A helix lined with charged side chains is an awkward thing to grip. Water already suits its glutamates and arginines, so a binder has to replace that water with well-placed partners while covering the small nonpolar patches in between. That is the problem posed by this site on a PadR N-terminal domain-containing transcription regulator from Eubacteriales.

The target sequence: MESRFAQQLKKGVLDMVVLRLICERDTYGYELLQELEKKGESFFRLKEGTLYPVLYRLEDNGLIRASWKTGEGRVSPKKYYQITEDGKRVLEEYQEIWERFSACVDRLCGEEGK

The starting binder, a nanobody: EVQLVESGGGVVQPGGSLRLSCAASGFDIGDGAMYWYRQAAGIERELIAYITIKGKKKYVDSVKGRFTISRDNSENTMYLQMNSLRAEDTGLYYCARRDLEADRFGGLPNLRLHWGQGTLVTVSS

Backbone model:
């Protein structure tokens, strides 16, 4: 069982992490779940019920856009996500906030920067 | 309450200069990225420049080399120095900040821009 502390940390950065992965390449929800688990070393193992609300929020705020793509044959369409220019600017701002935040936490909780 | 107030607009000849100011209140201007947008008649607002938390300055190609963004954290004010003005620079200029504050019910940030009232720049041909 994941601790409440770990859950709250994950909740606080999930938008940034998802937005970063979409910035690296256009992708769809199942692929995002796989990349989060792979790159997050199990810490970001998410279910669809956790990921898709994030995607809806990012889309509603204009940070990503979606398009429906159909594979060959009669395969159901997949909803692909692509980062917008506004999304790139928000991602940059999130990452700068994270860098400041993590440096402050290290200073307050550790010996780094003495 | 977050407020942004632009000033410094006016009428200027082509090739002239103006300096716009964006006075901020309700937040520290150094704690987030700050943006300049402009809106010409009949088109949507367009981003023209921004300055990041770390002070990186970014410009769209149409203003690069002519406009300089800056901020003074002690005065809580952002500036846009506009040189070599052209007729196509005519428009209403807005400063903006993205709302990244979580709501007090534990929700995620709104992510929408807060806008100032705008200041008019007219470059007469």
């Amino acid at each position: 069982m994941e601790s409440r502390f770990a859950q709250q940390l994950k909740k606080g950065v999930l938008d940034m992490v998802v937005l970063r992965l979409i910035c690296e390449r256009d992708t769809y929800g199942y692929e995002l779940l796989q990349e989060l688990e792979k790159k997050g070393e199990s810490f970001f193992r998410l279910k669809e019920g956790t990921l898709y609300p994030v995607l809806y929020r990012l889309e509603d705020n204009g940070l990503i856009r979606a398009s429906w793509k159909t594979g060959e044959g009669r395969v159901s369409p997949k909803k692909y996500y692509q980062i917008t220019e506004d999304g790139k600017r928000v991602l940059e701002e999130y990452q700068e906030i994270w860098e400041r935040f993590s440096a402050c936490v290290d200073r307050l909780c550790g010996e780094e920067g003495k | 309450e977050v407020q942004l107030v632009e000033s410094g607009g006016g009428v200027v000849q082509p090739g002239g200069s103006l300096r716009l100011s964006c006075a901020a209140s309700g937040f520290d201007i150094g704690d987030g990225a700050m943006y300049w947008y402009r809106q010409a008649a009949g088109i949507e607002r367009e981003l023209i420049a921004y300055i990041t938390i770390k002070g990186k300055k970014k410009y769209v190609d149409s203003v690069k080399g002519r406009f300089t963004i800056s901020r003074d954290n002690s005065e809580n004010t952002m500036y846009l120095q506009m040189n070599s003005l052209r007729a196509e620079d005519t428009g209403l200029y807005y400063c903006a900040r993205r709302d990244l504050e979580a709501d007090r019910f534990g929700g995620l940030p709104n992510l929408r821009l807060h806008w100032g009232q705008g200041t008019l720049v007219t470059v007469s041909s």

Residues are numbered sequentially along each chain, with no antibody numbering scheme. Nothing here was tested at the bench: the structures and all effects on binding are a model's predictions.

At the start, the binder's CDR2 lysines K54, K56 and K58 face the target's acidic row of E92, E96 and E99. In CDR1, D31 pairs with target R100, while CDR3 reaches target D86, V90, Y94 and the area around N61. Each design below is made from the current lead and compared with it, beginning with this nanobody.

The first design changes G to R at position 32, in CDR1, and P to S at position 109, in CDR3. Predicted affinity is higher. Where the glycine only grazed target E93, the arginine forms a salt bridge, and the serine brushes target N61 where the proline had no lasting contact. Binder L108 also gains contact with target Y94, while binder K54 loses its packing against E99. The new charge pair is the likelier cause, though neither change is tested alone. Both carry forward in the current lead.

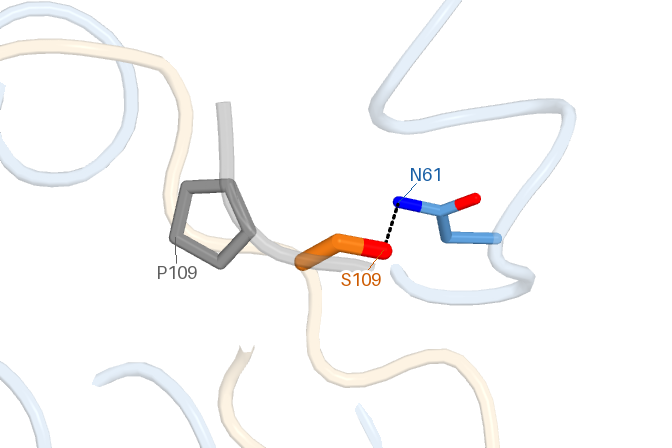
P to S at position 109 beside target N61, with the old side chain gray, the new one orange and target residues blue, as in all close-ups. The close-ups each come from a single predicted structure, whose polar contacts are dashed; the text counts only contacts that most of the models share.

Changing K to F at position 54, in CDR2, is predicted to destabilize the complex severely. The lysine lies against target E96 and forms a salt bridge with E99, whereas the variant cannot be placed reliably on the target. A bulky, uncharged ring is probably a poor neighbor for these carboxylates, screening them from water without offering a hydrogen bond.

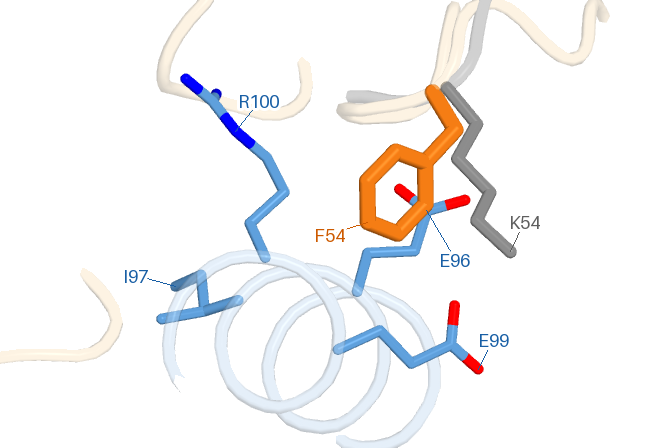
K to F at position 54, overlaid on the lead's pose, with target E96, I97, E99 and R100.

Also in CDR2, Y to N at position 50 gives much lower predicted affinity. The tyrosine rests against target R89, and with asparagine the model finds no convincing arrangement. An aromatic ring offers a broad surface for an arginine to lie along, which the short amide probably cannot supply.

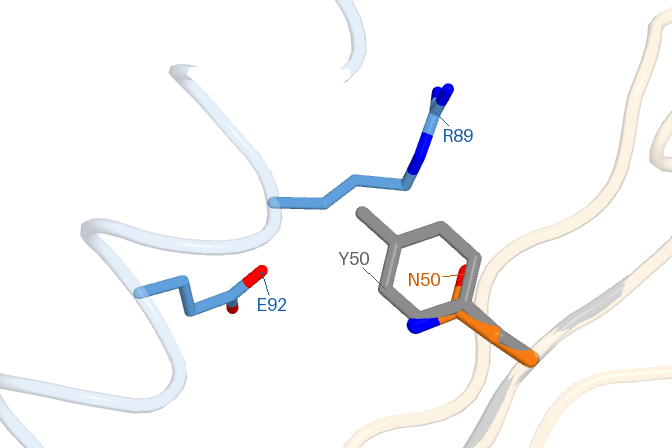
Y to N at position 50, overlaid on the lead's pose, with target R89 and E92.

The next design pairs L to I at position 100 with L to E at position 111, both in CDR3. The calculation strongly disfavors it. In the lead, these leucines press against target E93 and N61 respectively; the variant's contacts are too uncertain to read. Isoleucine branches closer to the backbone, and glutamate puts a charge in place of a hydrocarbon, so either could spoil the fit.

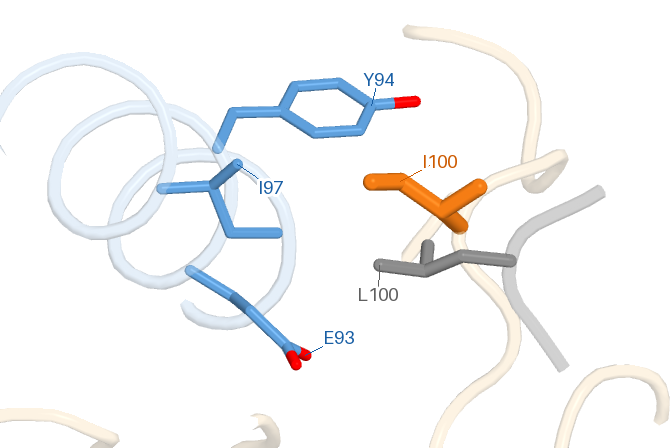
L to I at position 100, overlaid on the lead's pose, with target E93, Y94 and I97.

With K to S at position 54 and N to G at position 110, in CDR3, predicted affinity is about the same. Serine gives up the salt bridge to target E99 but hydrogen-bonds to E96, and position 110 skims target N61 as before. Binder I53 gains contact with target R100, while binder L108 leaves Y94. Position 54 thus seems able to do without its charge when a small polar group takes over. Neither change is kept.

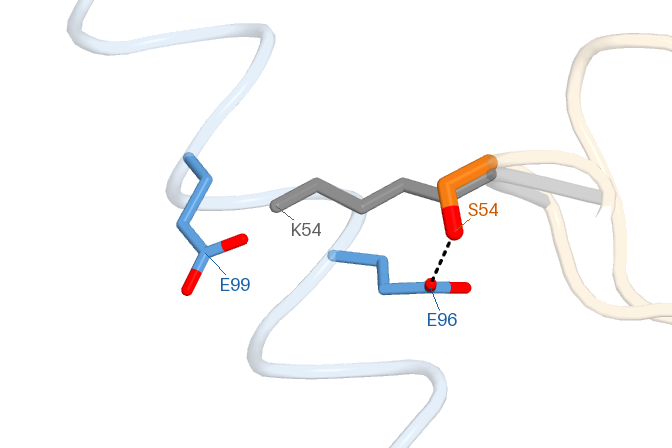
K to S at position 54, with target E96 and E99.

Combining A to S at position 33, in CDR1, with R to K at position 98, in CDR3, lowers predicted affinity sharply. The alanine sits against target E93 and hydrogen-bonds to it through the backbone. The arginine forms a salt bridge with target D86 and touches V90, though it lies close to the like charge of R89. No dependable structure emerges for the variant. Both changes look conservative, but an added hydroxyl may crowd a snug spot, and lysine may not reproduce arginine's reach.

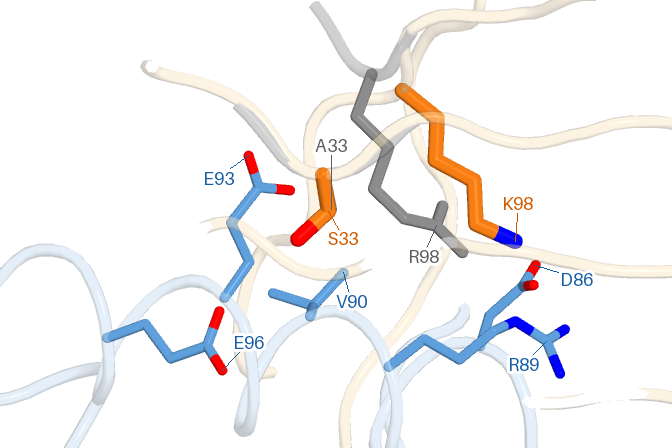
A to S at position 33 and R to K at position 98, overlaid on the lead's pose, with target D86, R89, V90, E93 and E96.

G to Y at position 107, in CDR3, leaves the predicted stability essentially unchanged. The glycine has only glancing contact with target D15 and R57, while the tyrosine settles against K11 and R57. Backbone hydrogen bonds also appear from binder F105 to target K11 and from binder L111 to target N61. The added contacts bring no clear benefit, for reasons they do not reveal, and the lead keeps its glycine.

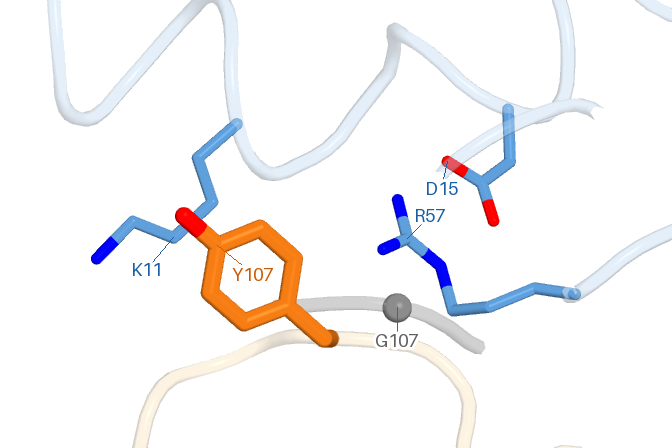
G to Y at position 107, with target K11, D15 and R57.

In CDR1, Y to R at position 35 is heavily disfavored by the calculation. The tyrosine makes only light contact with target R89 and E93, and the arginine variant has no well-defined placement. Although arginine might pair with E93, it would also bring positive charge near target R89 and the binder's own R98, so repulsion is a plausible explanation.

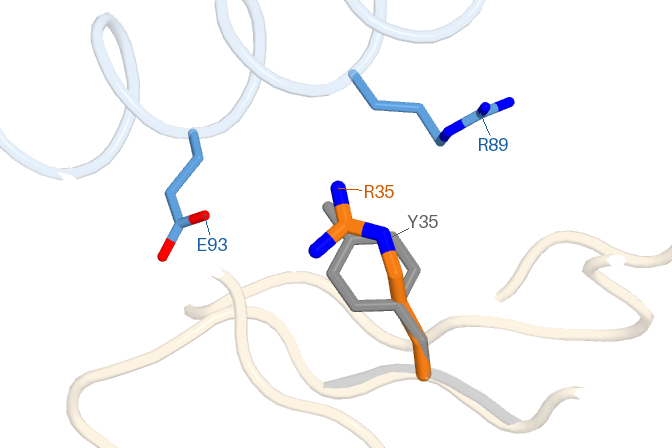
Y to R at position 35, overlaid on the lead's pose, with target R89 and E93.

Changing L to Y at position 108, in CDR3, makes little difference to predicted affinity. The leucine leans on target Y94, whereas the tyrosine finds no consistent partner; elsewhere, binder K56 gains a salt bridge to target E96. The contact between this position and Y94 appears dispensable. The current lead stays as it is.

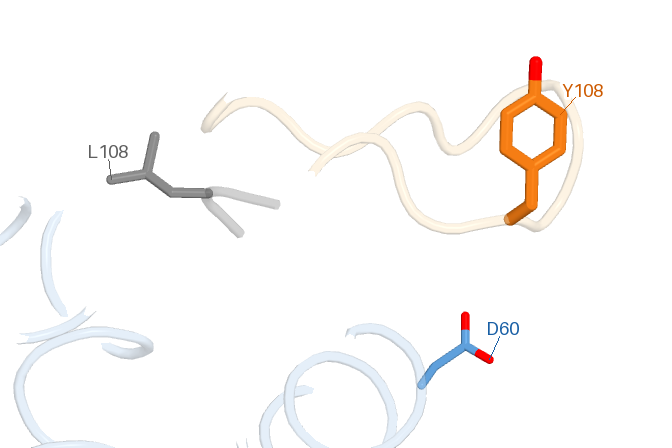
L to Y at position 108, with the old binder overlaid on the new pose and target D60 drawn.

Another design joins that same L to Y at position 108 with T to K at position 52, in CDR2. It is predicted to destabilize the complex greatly. The threonine fits against target E92 and hydrogen-bonds to E96, and the leucine meets Y94, but the variant yields no trustworthy contacts. Since the change at 108 is neutral alone, suspicion falls on position 52. Lysine has a suitable charge for glutamates, yet may be too long for this space.

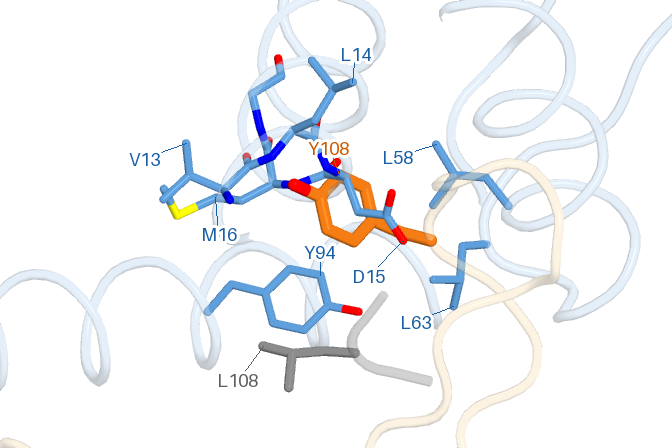
L to Y at position 108, overlaid on the lead's pose, with target residues including L14, L58, L63 and Y94.

Predicted affinity is far lower for L to N at position 111. The leucine lies against target N61, near the nonpolar L63 and V90, and without it the model cannot settle on a binding arrangement. Asparagine is roughly similar in shape but polar, which suggests that this spot needs hydrophobic character in the current lead. The earlier design with glutamate here fits that reading.

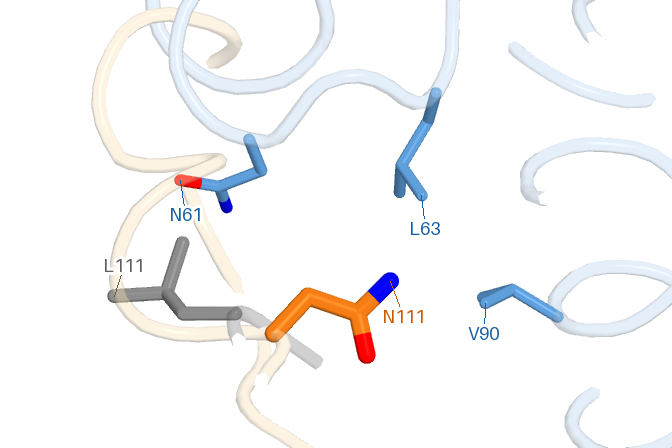
L to N at position 111, overlaid on the lead's pose, with target N61, L63 and V90.

A to Y at position 33 comes together with T to I at position 52, and the calculation disfavors the pair by a wide margin. The original small residues sit close against the target helix, alanine at E93 and threonine at E92 and E96. Where their replacements would sit is unresolved. Tyrosine adds considerable bulk and isoleucine removes a hydroxyl, so crowding, a lost hydrogen bond or both could be responsible.

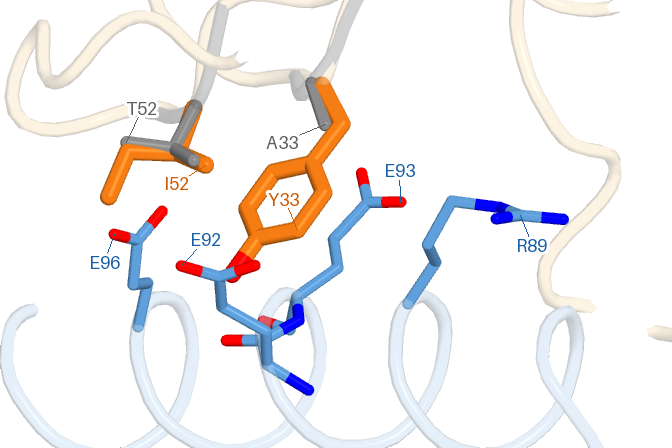
A to Y at position 33 and T to I at position 52, overlaid on the lead's pose, with target R89, E92, E93 and E96.

For T to N at position 52 plus N to V at position 110, predicted affinity is much lower. The lead's threonine hydrogen-bonds to target E96, while its N110 merely brushes target N61; the variant has no reliable placement. Position 110 accepted glycine earlier, and every design replacing T52 has fared badly. That points to the threonine, although it is never changed alone.

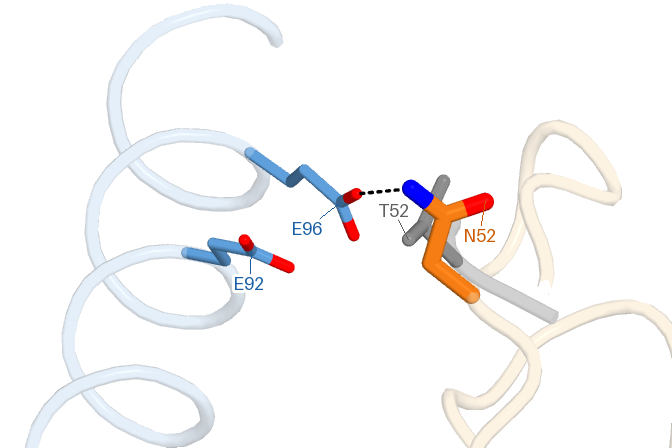
T to N at position 52, with target E92 and E96.

R to Y at position 98 is predicted to stabilize the complex. The arginine's salt bridge to target D86 goes, but so does its closeness to the positive R89. Tyrosine hydrogen-bonds to both residues and nestles against them and V90, so relief of repulsion and a closer fit probably both contribute. The binder also shifts: its K56 pairs with target E96, L100 reaches V90 and R112 meets N61, while L108 and L111 lose their packing against target Y94 and N61. This design becomes the current lead.

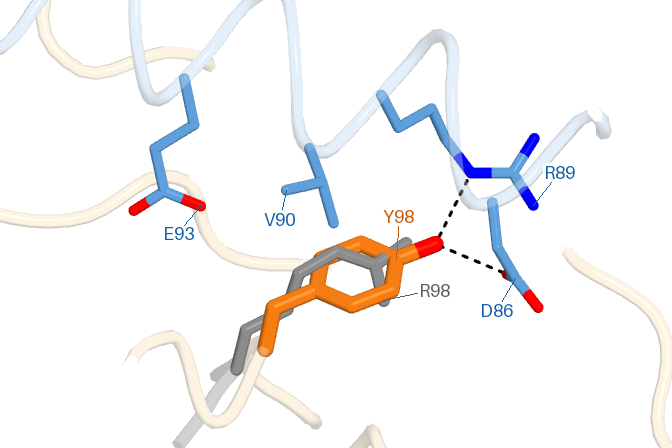
R to Y at position 98, with target D86, R89, V90 and E93.

On this new background, Y to W at position 35 with Y to N at position 50 gives lower predicted affinity. Tryptophan lies against target R89, as Y35 now does in the lead. Asparagine, however, keeps neither Y50's contact with R89 nor its hydrogen bond to target E92. Binder L47, K54 and K56 also lose interactions with target R89, E96 and E92 respectively. The loss of Y50 is the likely cause, given its earlier result alone.

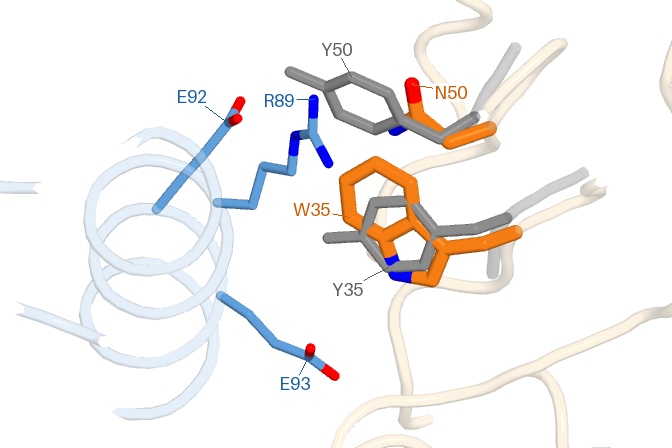
Y to W at position 35 and Y to N at position 50, with target R89, E92 and E93.

The calculation is indifferent to G to E at position 30, in CDR1. Like the glycine, the glutamate has only fleeting contact with target R100, and binder R112 loses a contact with target G62. An opposite charge in the neighborhood seems to add little when no salt bridge forms. The change is not carried forward.

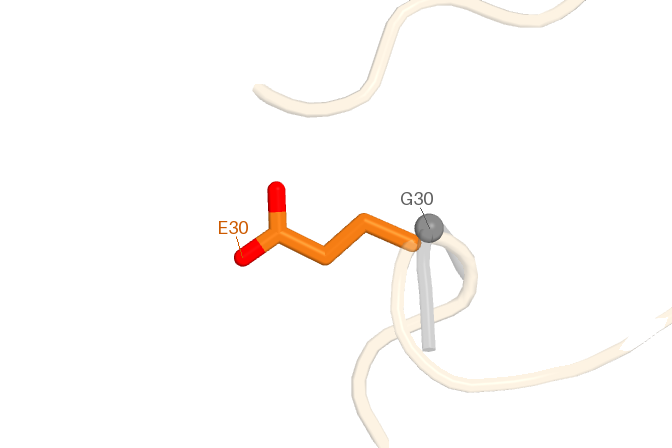
G to E at position 30, with no target residue close enough to draw.

Changing Y to K at position 98 and L to Y at position 100 is predicted to destabilize the complex markedly. In the lead, Y98 links target D86 and R89, and L100 covers target V90, E93 and Y94. The variant cannot be positioned with confidence. Lysine would return a positive charge to the vicinity of R89, and tyrosine may overfill the leucine's place, but the two effects cannot be separated.

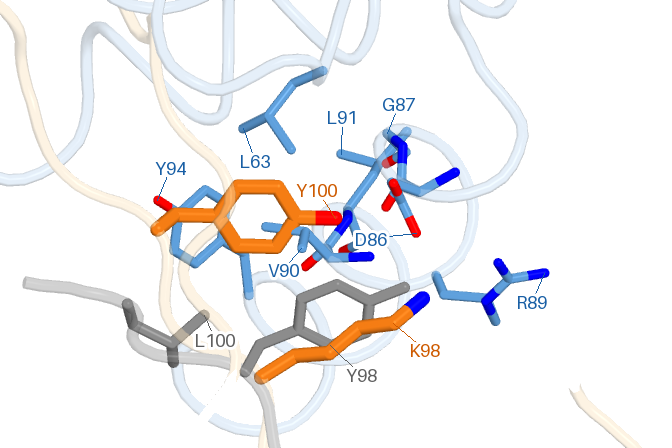
Y to K at position 98 and L to Y at position 100, overlaid on the lead's pose, with target residues including D86, R89, V90 and Y94.

The best design of the series carries G to R at position 32, R to Y at position 98 and P to S at position 109. Its predicted affinity is far higher than that of the start, and the modelled interface is moderately confident.

Its sequence: EVQLVESGGGVVQPGGSLRLSCAASGFDIGDRAMYWYRQAAGIERELIAYITIKGKKKYVDSVKGRFTISRDNSENTMYLQMNSLRAEDTGLYYCARYDLEADRFGGLSNLRLHWGQGTLVTVSS

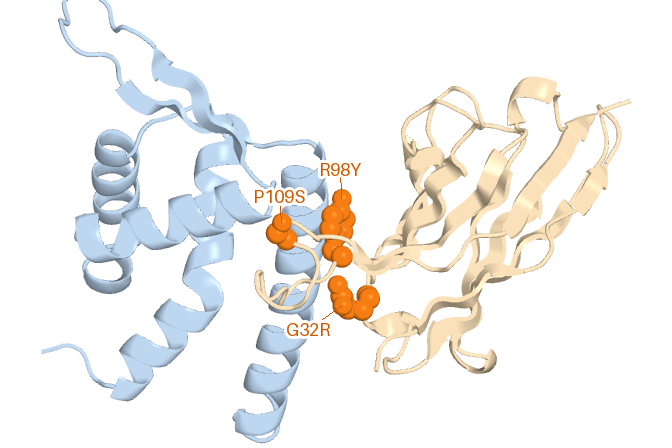
The whole final complex, with the target pale blue, the binder pale orange and the side chains that differ from the start as orange spheres.

The predictions favor a binder that matches this helix's charges locally. Binder R32 pairs with target E93, D31 with target R100, and the CDR2 lysines with target E92, E96 and E99. Around target R89, they favor uncharged side chains, especially aromatic ones: tyrosines at binder positions 35, 50 and 98, supported by framework L47. Close against the helix, they favor keeping the small A33, the hydrogen-bonding T52 and the nonpolar L100, although that evidence comes from paired changes. Binder I53 and R112 also contribute contacts, but are never varied.

The changes to avoid, by these predictions, are positive charge beside target R89, a short amide at binder position 50, a nonpolar ring at 54 and a polar residue at 111, the last tested only before the binder shifted. Positions 30, 107 and 108 accept the replacements tried with no predicted gain. What the calculation appears to reward on this target is a side chain whose charge and size both suit its immediate neighbors on the helix.